# A helical minibinder against Nezara viridula chemosensory protein 20

The starting design is a 69-residue minibinder that rests two helices against chemosensory protein 20 of Nezara viridula. Every structure and binding outcome here comes from computation, not from experiment.

Target sequence: MKFASALVVLAAFAAADAQSSFKLDGHEIQQVLADDNLYHQYFNCVMDKGKCTPDGQDLKDHIPDHLNGGCANCTPERKERAKTLVRFMVTKKNHDFEEFEKKYDPKHMMRKQYGQ

Starting binder sequence: NIKELEEDIKFIKEITRLLSLLLKIINKFEKAKEEGDEDYDEDENKDQKEFLTESIIEQIIKAIEKKNQ

Structure prediction before any mutation:
Amino acid sequence: MKFASALVVLAAFAAADAQSSFKLDGHEIQQVLADDNLYHQYFNCVMDKGKCTPDGQDLKDHIPDHLNGGCANCTPERKERAKTLVRFMVTKKNHDFEEFEKKYDPKHMMRKQYGQ
Amino acid sequence: NIKELEEDIKFIKEITRLLSLLLKIINKFEKAKEEGDEDYDEDENKDQKEFLTESIIEQIIKAIEKKNQ
Repeated sequence: MKFASALVVLAAFAAADAQSSFKLDGHEIQQVLADDNLYHQYFNCVMDKGKCTPDGQDLKDHIPDHLNGGCANCTPERKERAKTLVRFMVTKKNHDFEEFEKKYDPKHMMRKQYGQ
Repeated sequence: NIKELEEDIKFIKEITRLLSLLLKIINKFEKAKEEGDEDYDEDENKDQKEFLTESIIEQIIKAIEKKNQ
């Protein structure tokens, strides 16, 4: 009985840490954006120009959710990650964001939804 | 109760993570400025530093607001 309780507490700590949607493959999103090489690895994954890590693939797979209904079924954390990524790209990587829009979002819906 | 304690621990972990991240980002940009990289653009670095630090601060504020609800 006592050992089962300790295992539940330990599992809760691990689960809480694993639930963060603000990370990409163990990196904080701000670390990824501050590192031009990491940024380009994810951008190239999304643009079908490079390999996708598991979280890179997850970003790519959720693009339609943001385009169709503003990611209404997404967690608040996933929405905040998308907002941070879009705001960064619009302000600091605008050429890359325009390429993304040509491929995925020609009506600029993510720019309108998250760019503010 | 145990549920309330779990929520407090989760909140402390989140704030600690965000503060540590904030320091890492600040130190990264301070190191780049100090080293004087030949491609260093002081205005570009300042803009990126401000964007990223403000993003982290927004997350801290939201975590505090969520905790107070």

On the binder's first helix, Leu21 and Ile25 lie against target Gln30 and Gln31, Lys28 and Phe29 meet target Ala34, and Arg17 forms a salt bridge with target Glu28. On the second, Phe51 and Leu52 cover target Phe88 and its neighbours, while Ser55 and Ile56 meet target Gln30. Binder Asp47, Glu58 and Lys62 pair with target Lys92, Arg87 and Glu80, respectively.

Each trial mutates the best design so far and is compared with it. Mutation names always refer to the binder.

## Trial 1: p.Phe29Leu and p.Ser55Asp

Predicted binding is weaker with this pair. Binder Phe29 originally touches target Ala34, and Ser55 hydrogen-bonds to target Gln30; the variant has no reliable placement. Losing the ring or putting a charge in the interface could be responsible. The starting design stays.

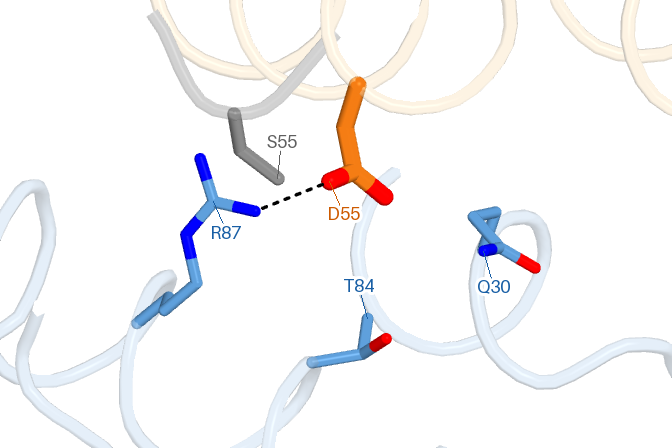
Close-up of p.Ser55Asp near target Gln30, Thr84 and Arg87, with the old side chain gray, the new one orange and target residues blue. These views use one predicted model apiece and draw its polar contacts as dashes; some don't hold up in repeat predictions, and the text doesn't count them.

## Trial 2: p.Lys10Arg and p.Lys28Ala

These mutations weaken predicted binding and are dropped. Binder Lys10 has no lasting contact, whereas Lys28 leans on target Ala34. Alanine removes both reach and positive charge, a plausible but unisolated cause of the now uncertain pose.

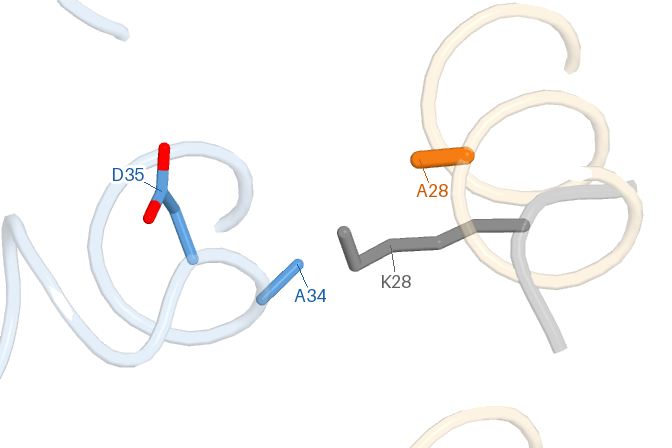
The p.Lys28Ala mutation with target Ala34 and Asp35.

## Trial 3: p.Lys10Tyr, p.Leu21Arg and p.Ile25Leu

The trio gives weaker predicted binding and is not kept. Binder Leu21 and Ile25 normally fit against target Gln30 and Gln31, while Lys10 makes no regular contact. A long charged arginine and a differently branched leucine may spoil that fit, though the variant cannot be placed well enough to tell.

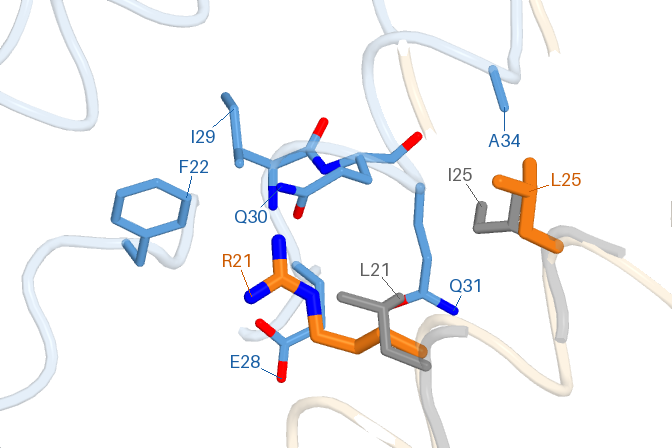
The p.Leu21Arg and p.Ile25Leu mutations near target Glu28, Gln30 and Gln31, overlaid on the earlier pose.

## Trial 4: p.Lys28Glu

Predicted binding weakens with this charge reversal, which is discarded. The binder lysine's contact with target Ala34 gives way to an unresolved pose. Target Asp35 lies next door, so this spot probably prefers a positive side chain, consistent with the earlier alanine result.

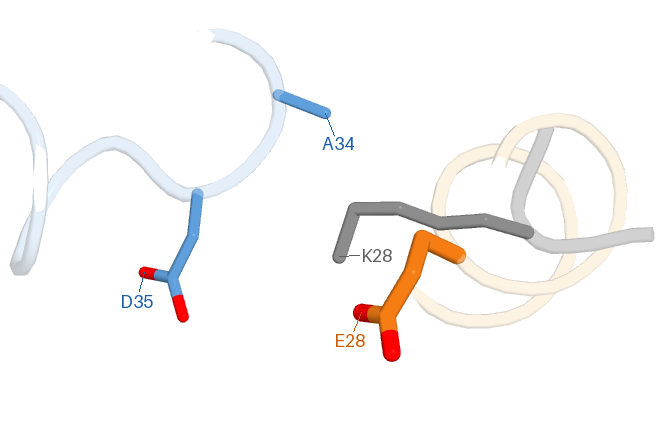
The p.Lys28Glu mutation beside target Ala34 and Asp35.

## Trial 5: p.Arg17Gln and p.Asp47Met

Together these yield weaker predicted binding, so neither is retained. Neutral side chains cannot form the salt bridges that binder Arg17 and Asp47 make with target Glu28 and Lys92. Either loss might explain why no dependable arrangement emerges.

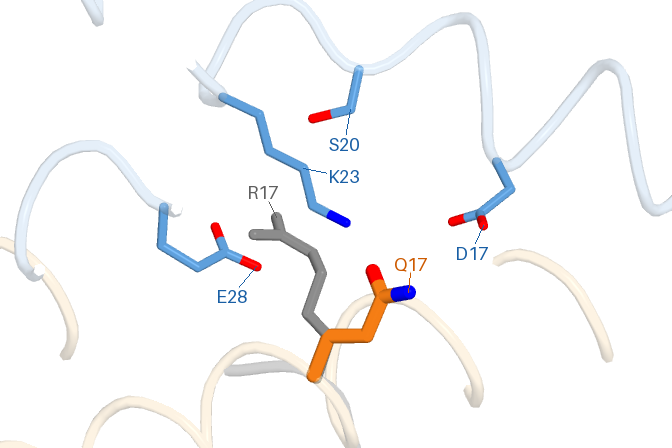
The p.Arg17Gln mutation near target Lys23 and Glu28, superimposed on the earlier pose.

## Trial 6: p.Lys13Leu, p.Gln48Trp and p.Glu58Ile

Binding is predicted to be weaker, and the set is left behind. Beforehand, binder Lys13 has no steady partner, Gln48 grazes target Lys92, and Glu58 pairs with target Arg87. Tryptophan may be too bulky here, but three simultaneous changes and an uncertain pose leave the cause open.

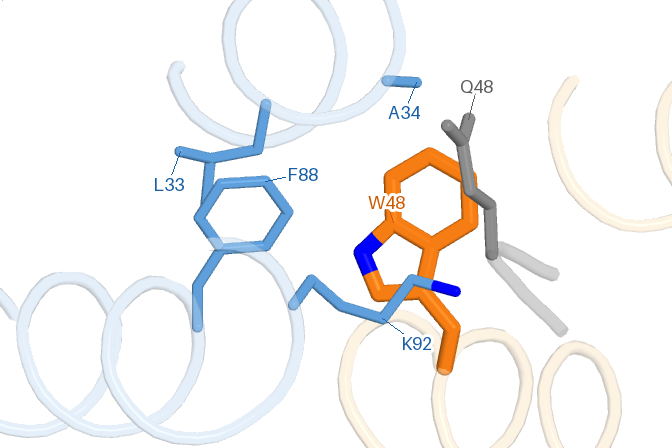
The p.Gln48Trp mutation among target Leu33, Ala34, Phe88 and Lys92.

## Trial 7: p.Lys13Met and p.Arg17Leu

This variant has weaker predicted binding and is set aside. Binder Lys13 has no stable contact to lose, but leucine cannot replace Arg17 in its salt bridge with target Glu28. As in trial 5, removing that charge accompanies an unreliable pose, suggesting that the bridge matters.

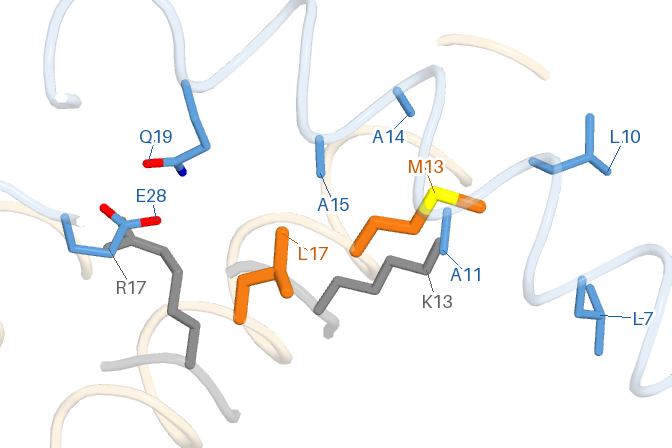
The p.Lys13Met and p.Arg17Leu mutations with target residues including Ala14, Gln19 and Glu28.

## Trial 8: p.Gln48Ile

Predicted binding becomes much stronger, making this the best design so far. Where the binder's glutamine only brushes target Lys92, isoleucine nestles against both that lysine and target Phe88. A compact nonpolar side chain likely complements the aromatic ring and the lysine's hydrocarbon stem better than an amide does. Tryptophan is also hydrophobic, so the earlier result may reflect its size or its companion mutations.

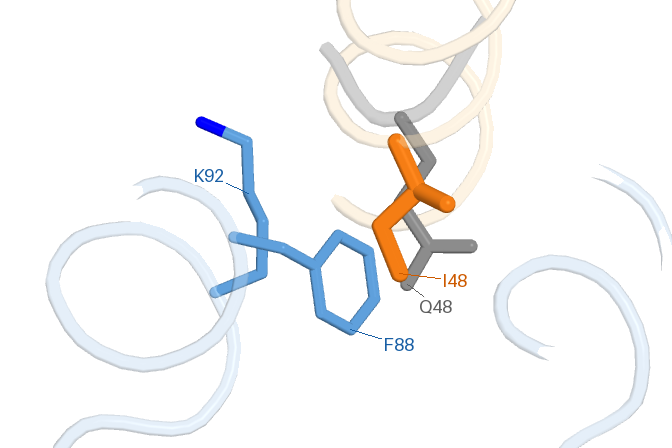
The p.Gln48Ile mutation with target Phe88 and Lys92.

## Trial 9: p.Ile2Leu and p.Glu44Tyr

The pair strengthens predicted binding, and both mutations join Ile48 in the best design so far. Binder Glu44 has no consistent partner, but Tyr44 hydrogen-bonds to target Lys93 in a loop. Binder position 2 makes no lasting contact either way, and Leu52 loses touch with target Phe88. The new hydrogen bond is a plausible source of the gain, although the tyrosine is not tested alone.

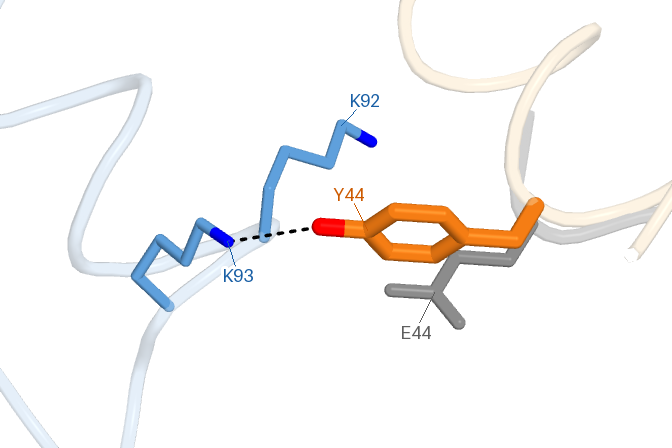
The p.Glu44Tyr mutation near target Lys92 and Lys93.

## Trial 10: p.Leu21Met, p.Ile25Val and p.Phe29Tyr

Much weaker predicted binding follows, and the mutations are dropped. The original binder residues form a strip along target Glu28, Gln30, Gln31 and Ala34. Each replacement is conservative, yet together they leave the pose undetermined, suggesting that shape matters here as well as hydrophobicity.

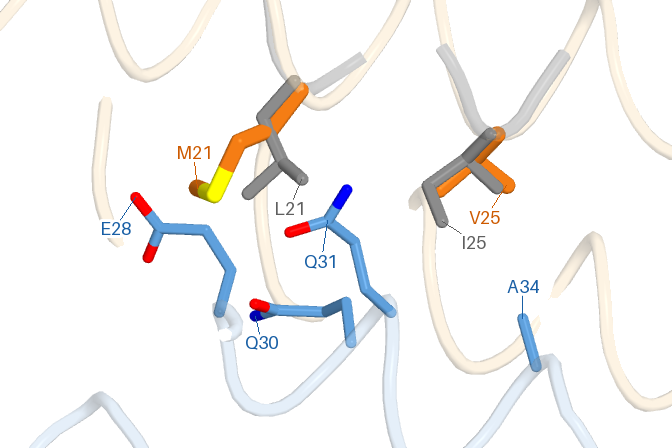
The p.Leu21Met and p.Ile25Val mutations along target Glu28, Gln30, Gln31 and Ala34, overlaid on the earlier pose.

## Trial 11: p.Ile25Ser and p.Phe51Asp

Predicted binding is far weaker, so neither change survives. Binder Ile25 ordinarily rests on target Gln30 and Gln31, and Phe51 on target Arg87, Phe88 and Lys92. Small polar replacements probably strip packing from both helices, and no clear binding arrangement remains.

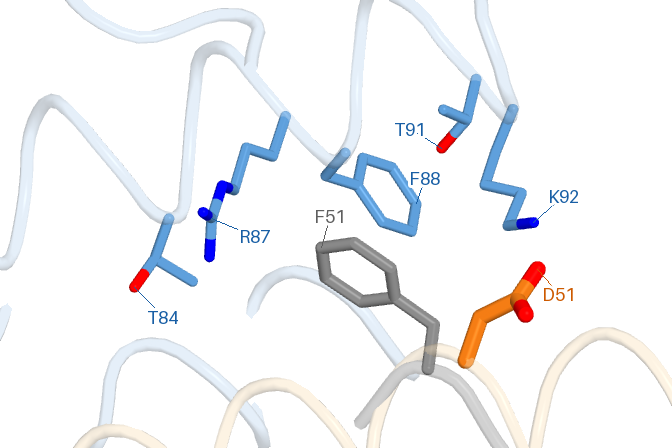
The p.Phe51Asp mutation near target Arg87, Phe88 and Lys92, placed in the earlier pose.

## Trial 12: p.Glu58Gln

Predicted binding is essentially unchanged. Binder Glu58 forms a salt bridge with target Arg87, whereas glutamine finds no regular partner. The bridge seems to add little, perhaps because water competes for both charges. The best design so far keeps Glu58.

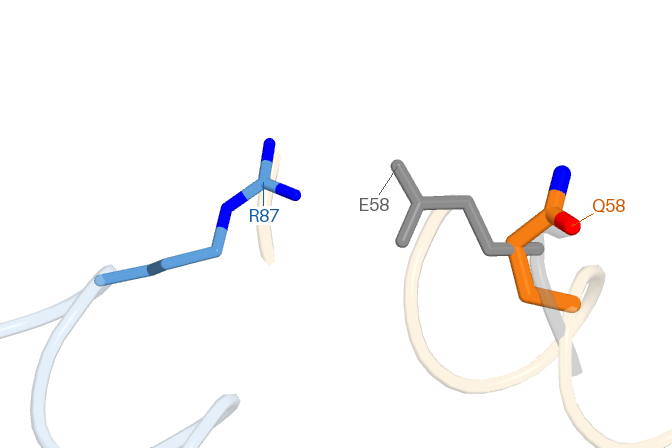
The p.Glu58Gln mutation with target Arg87.

## Trial 13: p.Arg17Asn and p.Leu21Tyr

These mutations greatly weaken predicted binding and are not adopted. Binder Arg17 and Leu21 both engage target Glu28, with the leucine also touching target Gln31. Asparagine lacks the charge and tyrosine adds bulk; either could account for the poorly defined pose.

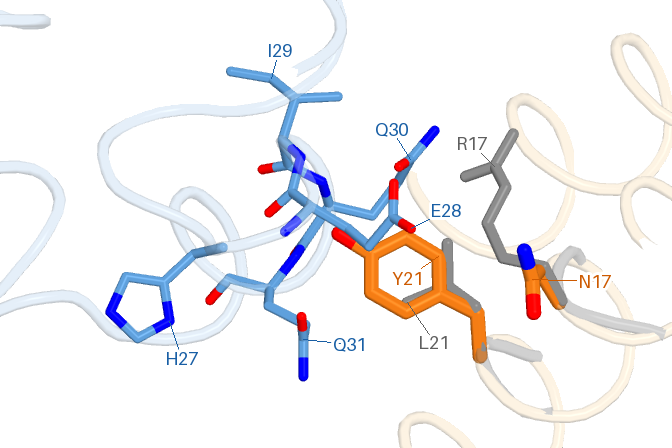
The p.Arg17Asn and p.Leu21Tyr mutations near target Glu28, Gln30 and Gln31, superimposed on the earlier pose.

## Trial 14: p.Phe29Arg and p.Ile56Trp

The result is far weaker predicted binding, and the pair is discarded. Binder Phe29 sits against target Ala34 and Ile56 against target Gln30, but the variant has no trustworthy placement. Arginine may suit the alanine's methyl group poorly, while tryptophan may crowd the glutamine.

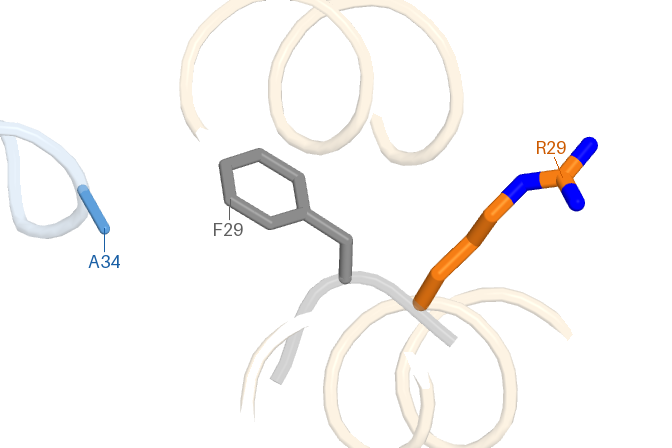
The p.Phe29Arg mutation beside target Ala34, overlaid on the earlier pose.

## Trial 15: p.Phe51Gln

This mutation makes predicted binding much weaker and is not kept. The binder's ring spans target Arg87, Phe88 and Lys92; with glutamine, the pose is unresolved. Read alongside the aspartate variant, this single change suggests that the patch needs a broad nonpolar face, despite its positive charges.

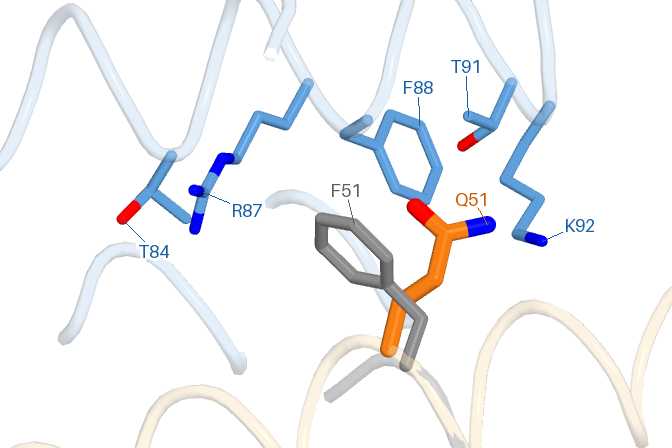
The p.Phe51Gln mutation near target Arg87, Phe88 and Lys92, placed in the earlier pose.

## Trial 16: p.Glu6Leu, p.Ser55Asn and p.Gln59Ala

Predicted binding is stronger, and all three mutations are carried forward. Binder Asn55 keeps the serine's hydrogen bond to target Gln30 and adds one to target Thr84. Binder Ala59 gives up the glutamine's packing against target Phe22 and hydrogen bond to target Gln30, while position 6 has no steady contact before or after. Unlike the aspartate of trial 1, asparagine is neutral and can donate hydrogen bonds. That may explain the gain, but its share is not isolated.

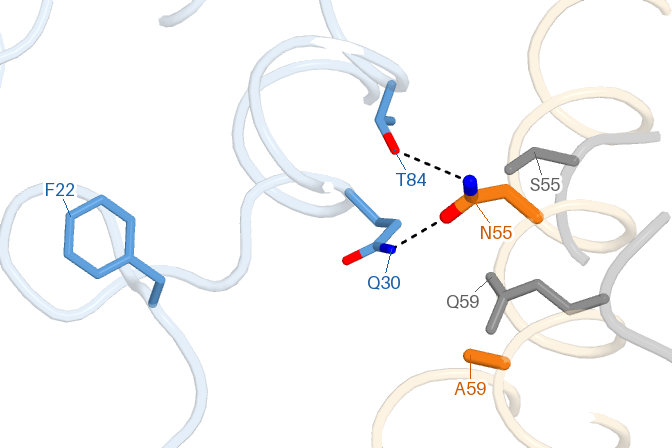
The p.Ser55Asn and p.Gln59Ala mutations with target Phe22, Gln30 and Thr84.

## The best design overall

The design from trial 16 combines p.Ile2Leu, p.Glu6Leu, p.Glu44Tyr, p.Gln48Ile, p.Ser55Asn and p.Gln59Ala. Its predicted binding is much stronger than the starting design's, and its interface is modelled with confidence.

Final binder sequence: NLKELLEDIKFIKEITRLLSLLLKIINKFEKAKEEGDEDYDEDYNKDIKEFLTENIIEAIIKAIEKKNQ

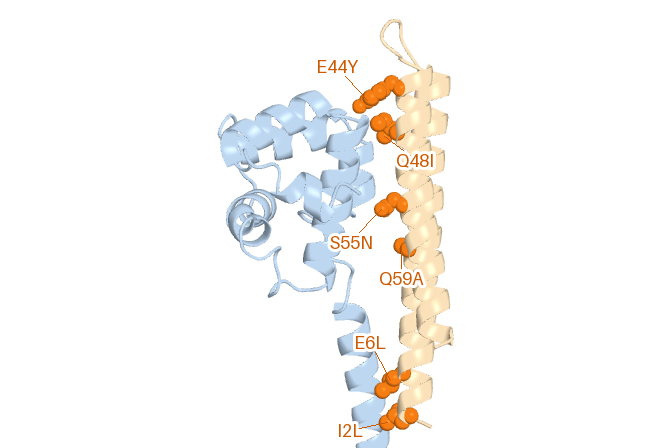
The final complex, with the target pale blue, the binder pale orange and side chains that differ from the start as orange spheres.

## What this target wants from a binder

The predictions favor hydrophobic cover over target Phe88 and Lys92, supplied by a compact branched side chain at binder position 48 and an aromatic ring at 51. Both are supported by single mutations. Binder Leu21, Ile25, Phe29, Leu52 and Ile56 continue the packing along the target's Gln30 to Ala34 stretch, although these are tested only in combinations or not at all.

Around this core, the models favor positive side chains at binder positions 17 and 28, which form salt bridges with target Glu28 and Asp35 in the final design. Binder Asp47 keeps its pairing with target Lys92. Neutral hydrogen-bonding residues appear to suit binder position 44, facing target Lys93, and position 55, between target Gln30 and Thr84. The charge at binder position 58 looks dispensable.

The predictions argue most clearly against a polar residue at binder position 51 or an acid at 28. More tentatively, they discourage neutralizing binder Arg17, reshaping the first helix's hydrophobic strip, or forcing tryptophan into binder positions 48 and 56.